Side-chain changes in a minibinder against an HxlR family transcriptional regulator

The surface covered by the binder, on a transcriptional regulator of the HxlR family, spanned parts of two helices, the loop between them and a neighbouring pair of strands. An 88-residue helical minibinder lay across this patch with its first and second helices. All structures and effects on binding described here were predicted by a model, and none was measured.

Target sequence: MPVQSSDDLEHIRSVLDELTGKWSLLVLNALCDGPARFNALKRINKGVSQKALTQCLRRLEASGLITRTVVSTSPVAVVYAVSDLGASLEPHLKGLLQWSLDHRQQVAEARETFMNGGAARQFADAENHPPGSDGRSGPSGS

Starting binder sequence: SKEEEFKEKFLIVRRYARRLDWIIIKLYEKGADPELVKKADDVVNSIFSFLMENPPDKKEATDEILEAFDKMREKAKEKYEYYKSKLN

Modelled complex:
Amino acid sequence: MPVQSSDDLEHIRSVLDELTGKWSLLVLNALCDGPARFNALKRINKGVSQKALTQCLRRLEASGLITRTVVSTSPVAVVYAVSDLGASLEPHLKGLLQWSLDHRQQVAEARETFMNGGAARQFADAENHPPGSDGRSGPSGS
Amino acid sequence: SKEEEFKEKFLIVRRYARRLDWIIIKLYEKGADPELVKKADDVVNSIFSFLMENPPDKKEATDEILEAFDKMREKAKEKYEYYKSKLN
């Protein structure tokens, strides 16, 4: 897919922002496997707090990726399910998750190498870039 | 290895728990007897509790744990088939 105008990139970023929450892709993946009640999603996604899951489901629903349905009122029972729009993401989502599983070790090793090489880089940078040769300081970088 | 076998057994039991949750949703939709649904829910909660207490990344893959998972798989499968039959 060729990169388009700056407007296209902004639209792409807006959609991706809805998907990049800590739990968003994992919750969506669980719902691609079938409808679920809130407590089932919480137990499937070990470690998610009730607040985080509530916010995640609200965002996914607001984006049209899932639906929330009351299936009983006495007692009250609510079910979450992937929408048609959310289902269209499934092949791409599964691919990303599978890539993550397949390359977890490579990514972890690269991170460890970077952290070790970062220490070596600091020493090399100090030797090759003597104090005072880079006299500019940028704006407060935060 | 025993560690890989443990992970595989864990996932199988979790899959049955998920399938039971689907059955409970369907029972709610058809307006099934609340006591039947409550019993099904207790089973799902029991299976999930077992999974939470025995995570493969924090527990050693002993013969005892592997046997416990085999027994839980058989129980989960039996309960799945039982409650699935209540939909028909």

The binder's first helix ran from the target's Ala30 and Ile44, past the loop from Gly34 to Arg37, to the strands around Val71 and Val79. Its second helix faced the target's Arg37 and Arg43. Each trial was made on the current lead, initially the starting design, and compared with it.

Trial 1, E29R/M52L, was predicted to be deleterious. The binder's Glu29 had rested against the target's Val71, while its Met52 had only grazed the target's Lys46. The variant could not be placed on the target with confidence, so the charge reversal and the shorter, branched leucine could not be judged separately.

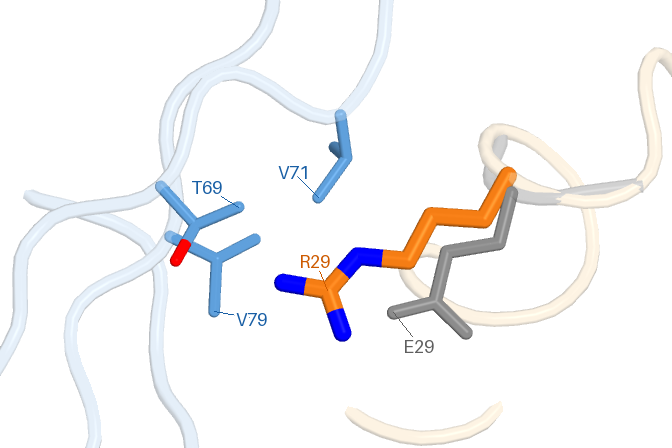
E29R near the target's Thr69, Val71 and Val79, with the old side chain in gray, the new one in orange and target residues in blue. Only one of the repeated predictions is pictured each time, with dashes for its possible hydrogen bonds; only those that persist from model to model count as bonds in the text.

In trial 2, W22H/I24V ranked worse than the starting design and yielded no reliable pose. The binder's Trp22 had covered the target's Asp33, Gly34 and Pro35 and hydrogen-bonded to the Pro35 backbone, while its Ile24 lay against the target's Arg37. Both replacements were smaller, and either may have left the loop less well covered.

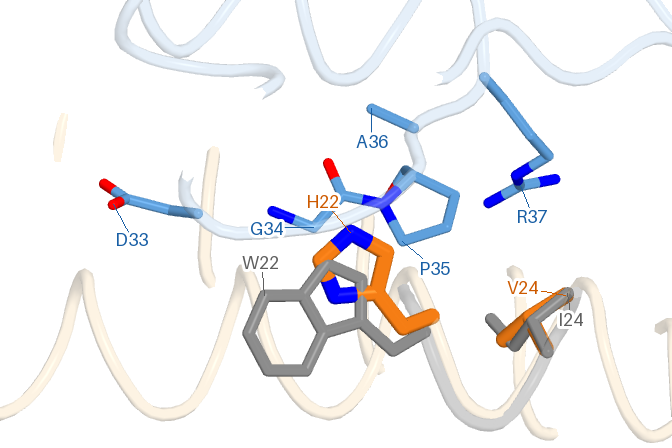
W22H/I24V beside the target's Asp33 to Arg37.

With R18K/Y28A in trial 3, predicted affinity was lower. The binder's Arg18 had hydrogen-bonded to the backbone of the target's Ala30 and Gly34 and leaned on Ile44, and its Tyr28 had lain over the target's Ser72, Pro75 and Ala77. Lysine kept the charge without the broad guanidinium group, and alanine removed the ring. Either loss might explain why the variant's placement was uncertain.

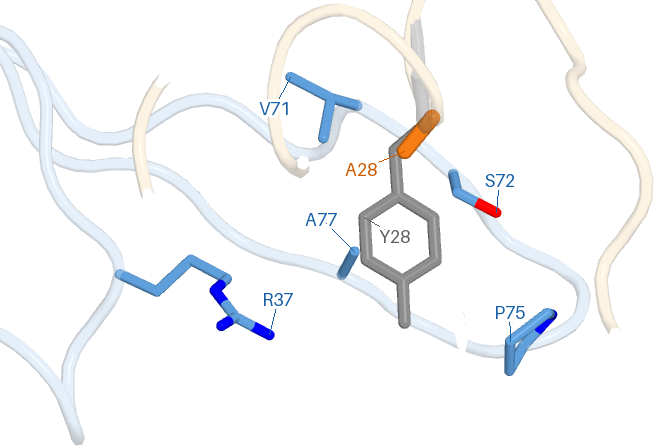
Y28A near the target's Ser72, Pro75 and Ala77.

Trial 4, R14Y/M52H, scored far above the starting design and became the current lead. Where methionine had made only glancing contact, the binder's His52 hydrogen-bonded to the backbone of the target's Arg43 and packed against Lys46. The binder's Tyr14 brushed the target's Asp33 and Ile44, whereas arginine had brushed only Ile44. Elsewhere, the binder's Arg18 gained packing and a salt bridge with the target's Asp33, and its Ile25 exchanged the target's Pro35 for Val71. The new polar contacts plausibly contributed, but the gain could not be divided between the two changes.

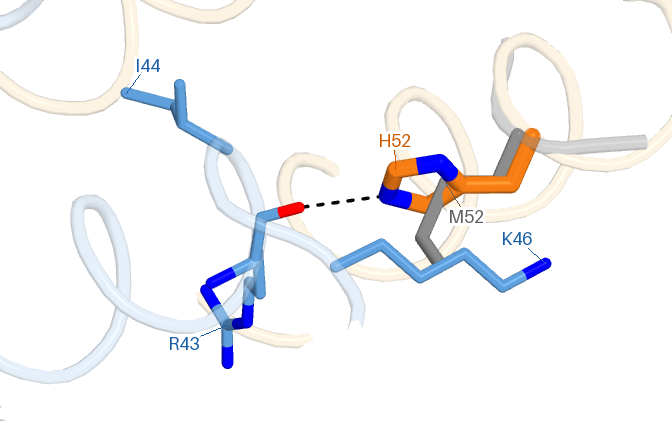
M52H beside the target's Arg43, Ile44 and Lys46.

K39E, in trial 5, ranked worse than the current lead. Neither lysine nor glutamate at this position in the binder's second helix touched the target consistently, so the contacts did not explain the result.

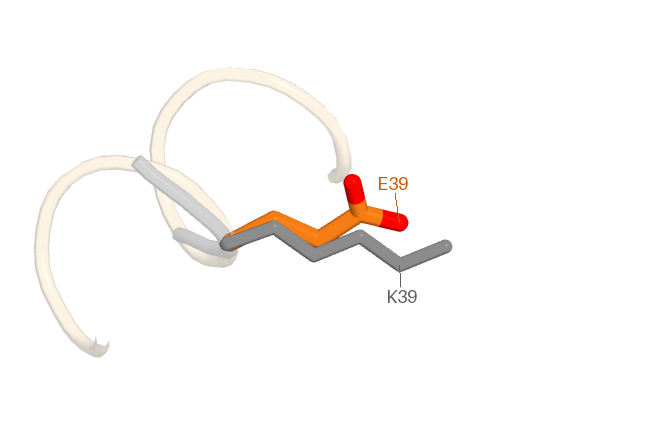
K39E, with no target residue close enough to be drawn.

In trial 6, I65L was predicted to be neutral, and the current lead was retained. The position lay in the binder's third helix, without lasting target contact before or after. The binder's Arg18 stopped packing on the target's Asp33, and its Ile25 on the target's Val71, which suggested that these particular contacts mattered little.

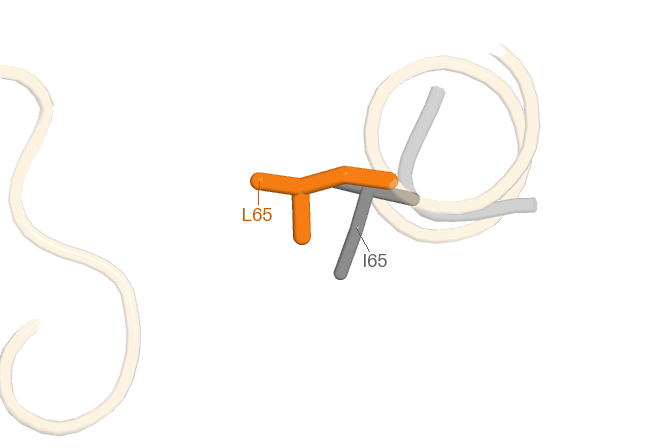
I65L, with no target residue near enough to show.

For R18H in trial 7, predicted affinity was much lower, and no dependable pose emerged. The binder's Arg18 had combined hydrogen bonds to the backbone of the target's Ala30 and Gly34 with a salt bridge to Asp33 and packing on Ile44. Histidine, shorter and mostly uncharged, probably could not span those partners.

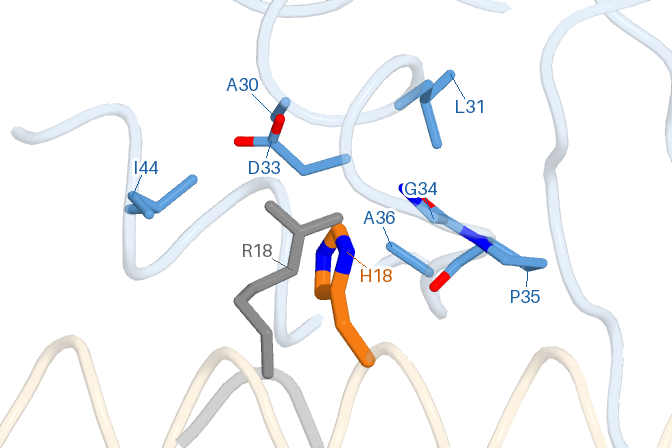
R18H among the target's Ala30, Asp33, Gly34 and Ile44.

Trial 8, D41E, scored below the current lead. The binder's Asp41 had formed salt bridges with both Arg37 and Arg43 of the target, but glutamate kept only the one with Arg37. The binder's Asp21 also ceased to pack against the target's Arg37. Since the charge was unchanged, the extra methylene probably left the carboxylate poorly placed to serve both arginines.

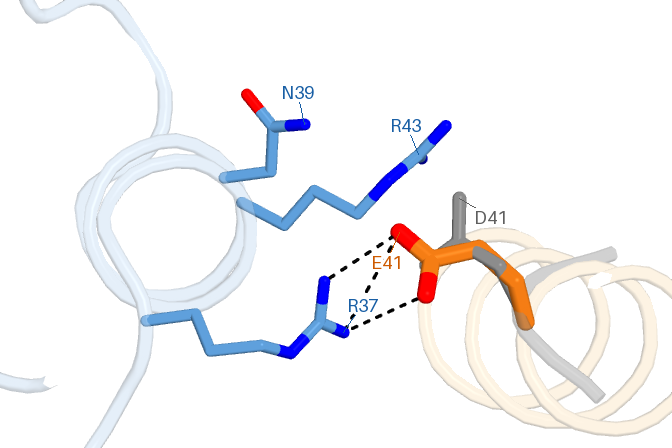
D41E near the target's Arg37, Asn39 and Arg43.

In trial 9, D41S ranked far worse. Serine offered a hydrogen bond to the target's Arg37 in place of the salt bridges, and the binder shifted. Its Phe10 met the target's Arg43, while its Arg18 left the target's Asp33 and Ile44 and picked up Ala36 and the Pro35 backbone. Taken with the glutamate result, this suggested that charge at binder position 41 helped hold the pose, and that side-chain length refined the fit.

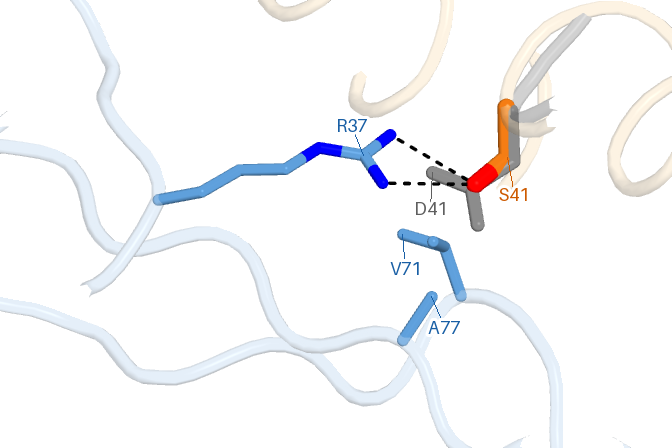
D41S with the target's Arg37, Val71 and Ala77.

L20I, in trial 10, was predicted to be beneficial and was carried into the current lead. Neither side chain, in the binder's first helix, made sustained contact with the target. Nearby, the binder's Trp22 regained packing on the target's Gly34 and the hydrogen bond to the Pro35 backbone, both seen in the starting design. The same packing contacts lapsed as with I65L. Altered packing within the binder may have seated the tryptophan better, although any such effect was indirect.

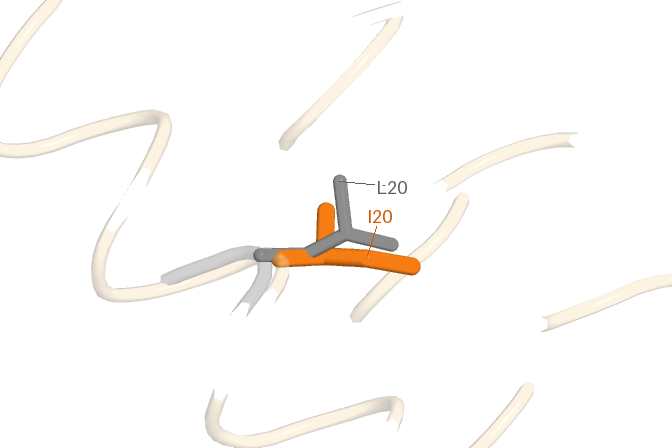
L20I, with no target residue within drawing distance.

Trial 11, H52I, scored far below the current lead and left the binding mode unresolved. Isoleucine had no polar group with which to replace the hydrogen bond from the binder's His52 to the backbone of the target's Arg43, and its branched shape may have fitted poorly against the target's Lys46. This single change supported a role for histidine in the earlier gain, without excluding one for the binder's Tyr14.

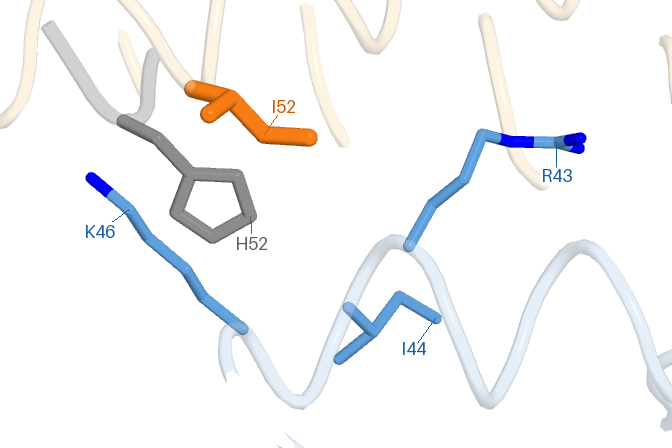
H52I beside the target's Arg43, Ile44 and Lys46.

With R18L in trial 12, predicted affinity was much lower, and the complex could not be modelled with confidence. In the current lead, the binder's Arg18 hydrogen-bonded to the backbone of the target's Ala30, Gly34 and Pro35 and paired with Asp33. Leucine might have preserved some packing on the target's Ile44 but could supply none of these polar contacts. As with histidine, the result pointed to a need for a long, charged hydrogen-bond donor.

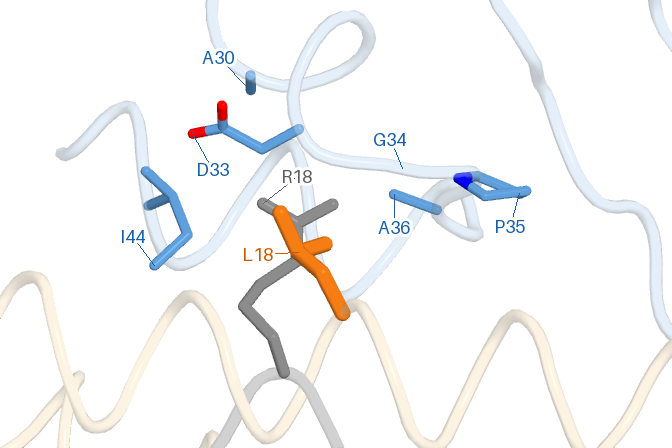
R18L among the target's Ala30, Asp33, Gly34, Pro35 and Ile44.

In trial 13, I25V/D41Q was predicted to be strongly deleterious and gave no trustworthy pose. The binder's Ile25 had packed against the target's Arg37 and Val79, and valine offered less nonpolar surface. Glutamine both lengthened the binder's Asp41 and removed the charge that paired with the target's Arg37 and Arg43. That agreed with the earlier results at position 41, though the valine's share remained unknown.

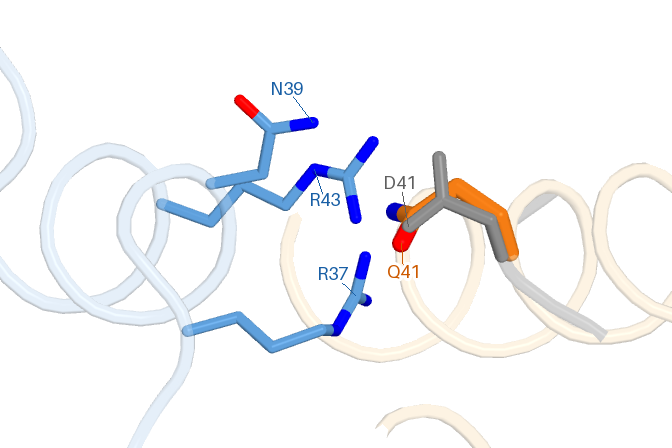
D41Q near the target's Arg37, Asn39 and Arg43.

I24V/H52M, in trial 14, ranked far worse, again without a well-defined complex. Valine shortened a binder side chain that had lain against the target's Arg37, and the return to methionine gave up the group that bonded to the backbone of the target's Arg43. Losing histidine was a plausible cause, but I24V had appeared only alongside other changes and could not be cleared.

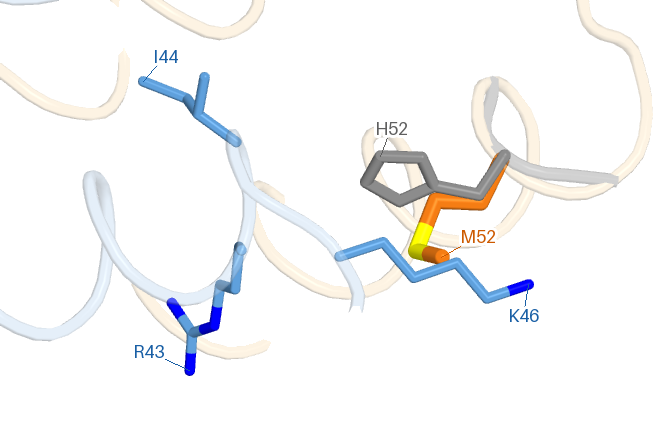
H52M beside the target's Arg43, Ile44 and Lys46.

Trial 15, E29H, scored below the current lead. The binder's Glu29 had packed on the target's Val71, which histidine scarcely reached. Looser packing may have been responsible, as may the loss of negative charge, a feature shared with the E29R variant.

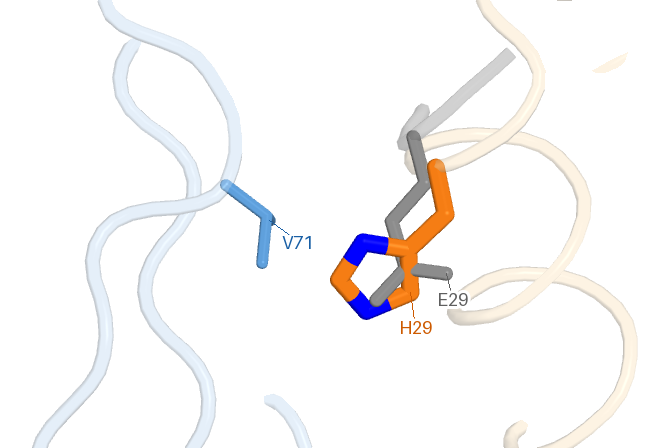
E29H next to the target's Val71.

For V44F in trial 16, predicted affinity was much lower, and the binder's position became uncertain. Its Val44, in the second helix, had only skimmed the target's Arg43. A large, rigid ring may have crowded this polar part of the interface.

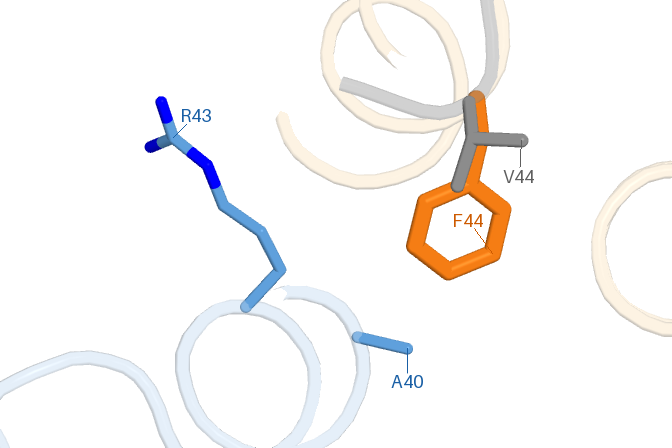
V44F near the target's Ala40 and Arg43.

In trial 17, V44E ranked better and became the current lead. In place of valine's slight contact, the binder's Glu44 formed salt bridges with the target's Arg37 and Arg43, the same pair engaged by the binder's Asp41. Unlike phenylalanine, glutamate was flexible and complementary in charge, which probably let it fill the gap productively.

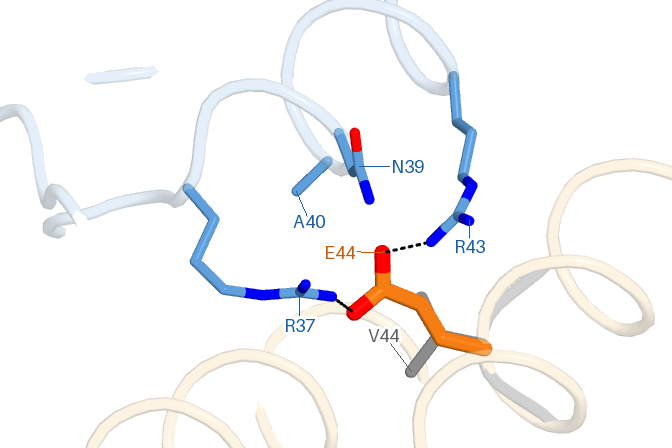
V44E with the target's Arg37, Asn39, Ala40 and Arg43.

The best design overall carried R14Y/L20I/V44E/M52H. It ranked far better than the starting design and had a confidently predicted interface, in which the binder's Tyr14 also hydrogen-bonded to the target's Asp33.

Final binder sequence: SKEEEFKEKFLIVYRYARRIDWIIIKLYEKGADPELVKKADDVENSIFSFLHENPPDKKEATDEILEAFDKMREKAKEKYEYYKSKLN

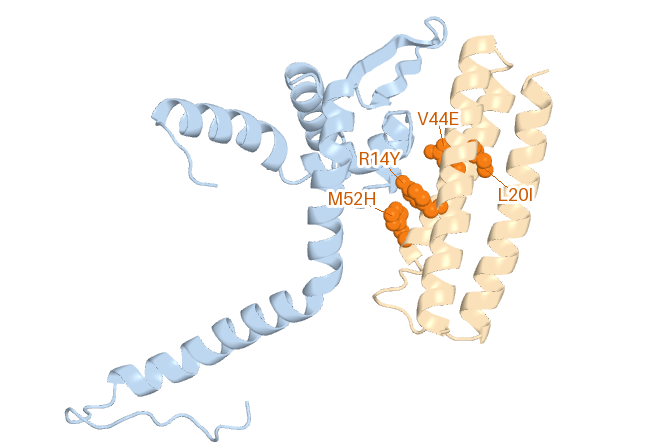
The whole final complex, with the target in pale blue, the binder in pale orange and side chains that differ from the start as orange spheres.

Above all, the predictions favored acidic side chains around the target's Arg37 and Arg43. In the binder, Asp21 paired with the former, and the short Asp41 and longer Glu44 paired with both, supported by Asn45 and Phe48 against the target's Arg43. On either side of this cluster, the predictions favored binder residues able to hydrogen-bond to the target's backbone: Arg18 at the target's Ala30 and Gly34, where it also paired with Asp33, and His52 at the target's Arg43.

The binder's Trp22, Ile24, Ile25 and Tyr28 supplied broad packing over the target's loop and strands. Keeping them large appeared prudent, although each was reduced only in a double change. Glutamate was preferred at binder position 29, and away from the interface so were Ile20 and Lys39, for less clear reasons. The predictions argued against replacing the binder's Arg18, lengthening or neutralizing its Asp41, placing a bulky ring at position 44, or putting a nonpolar side chain at position 52.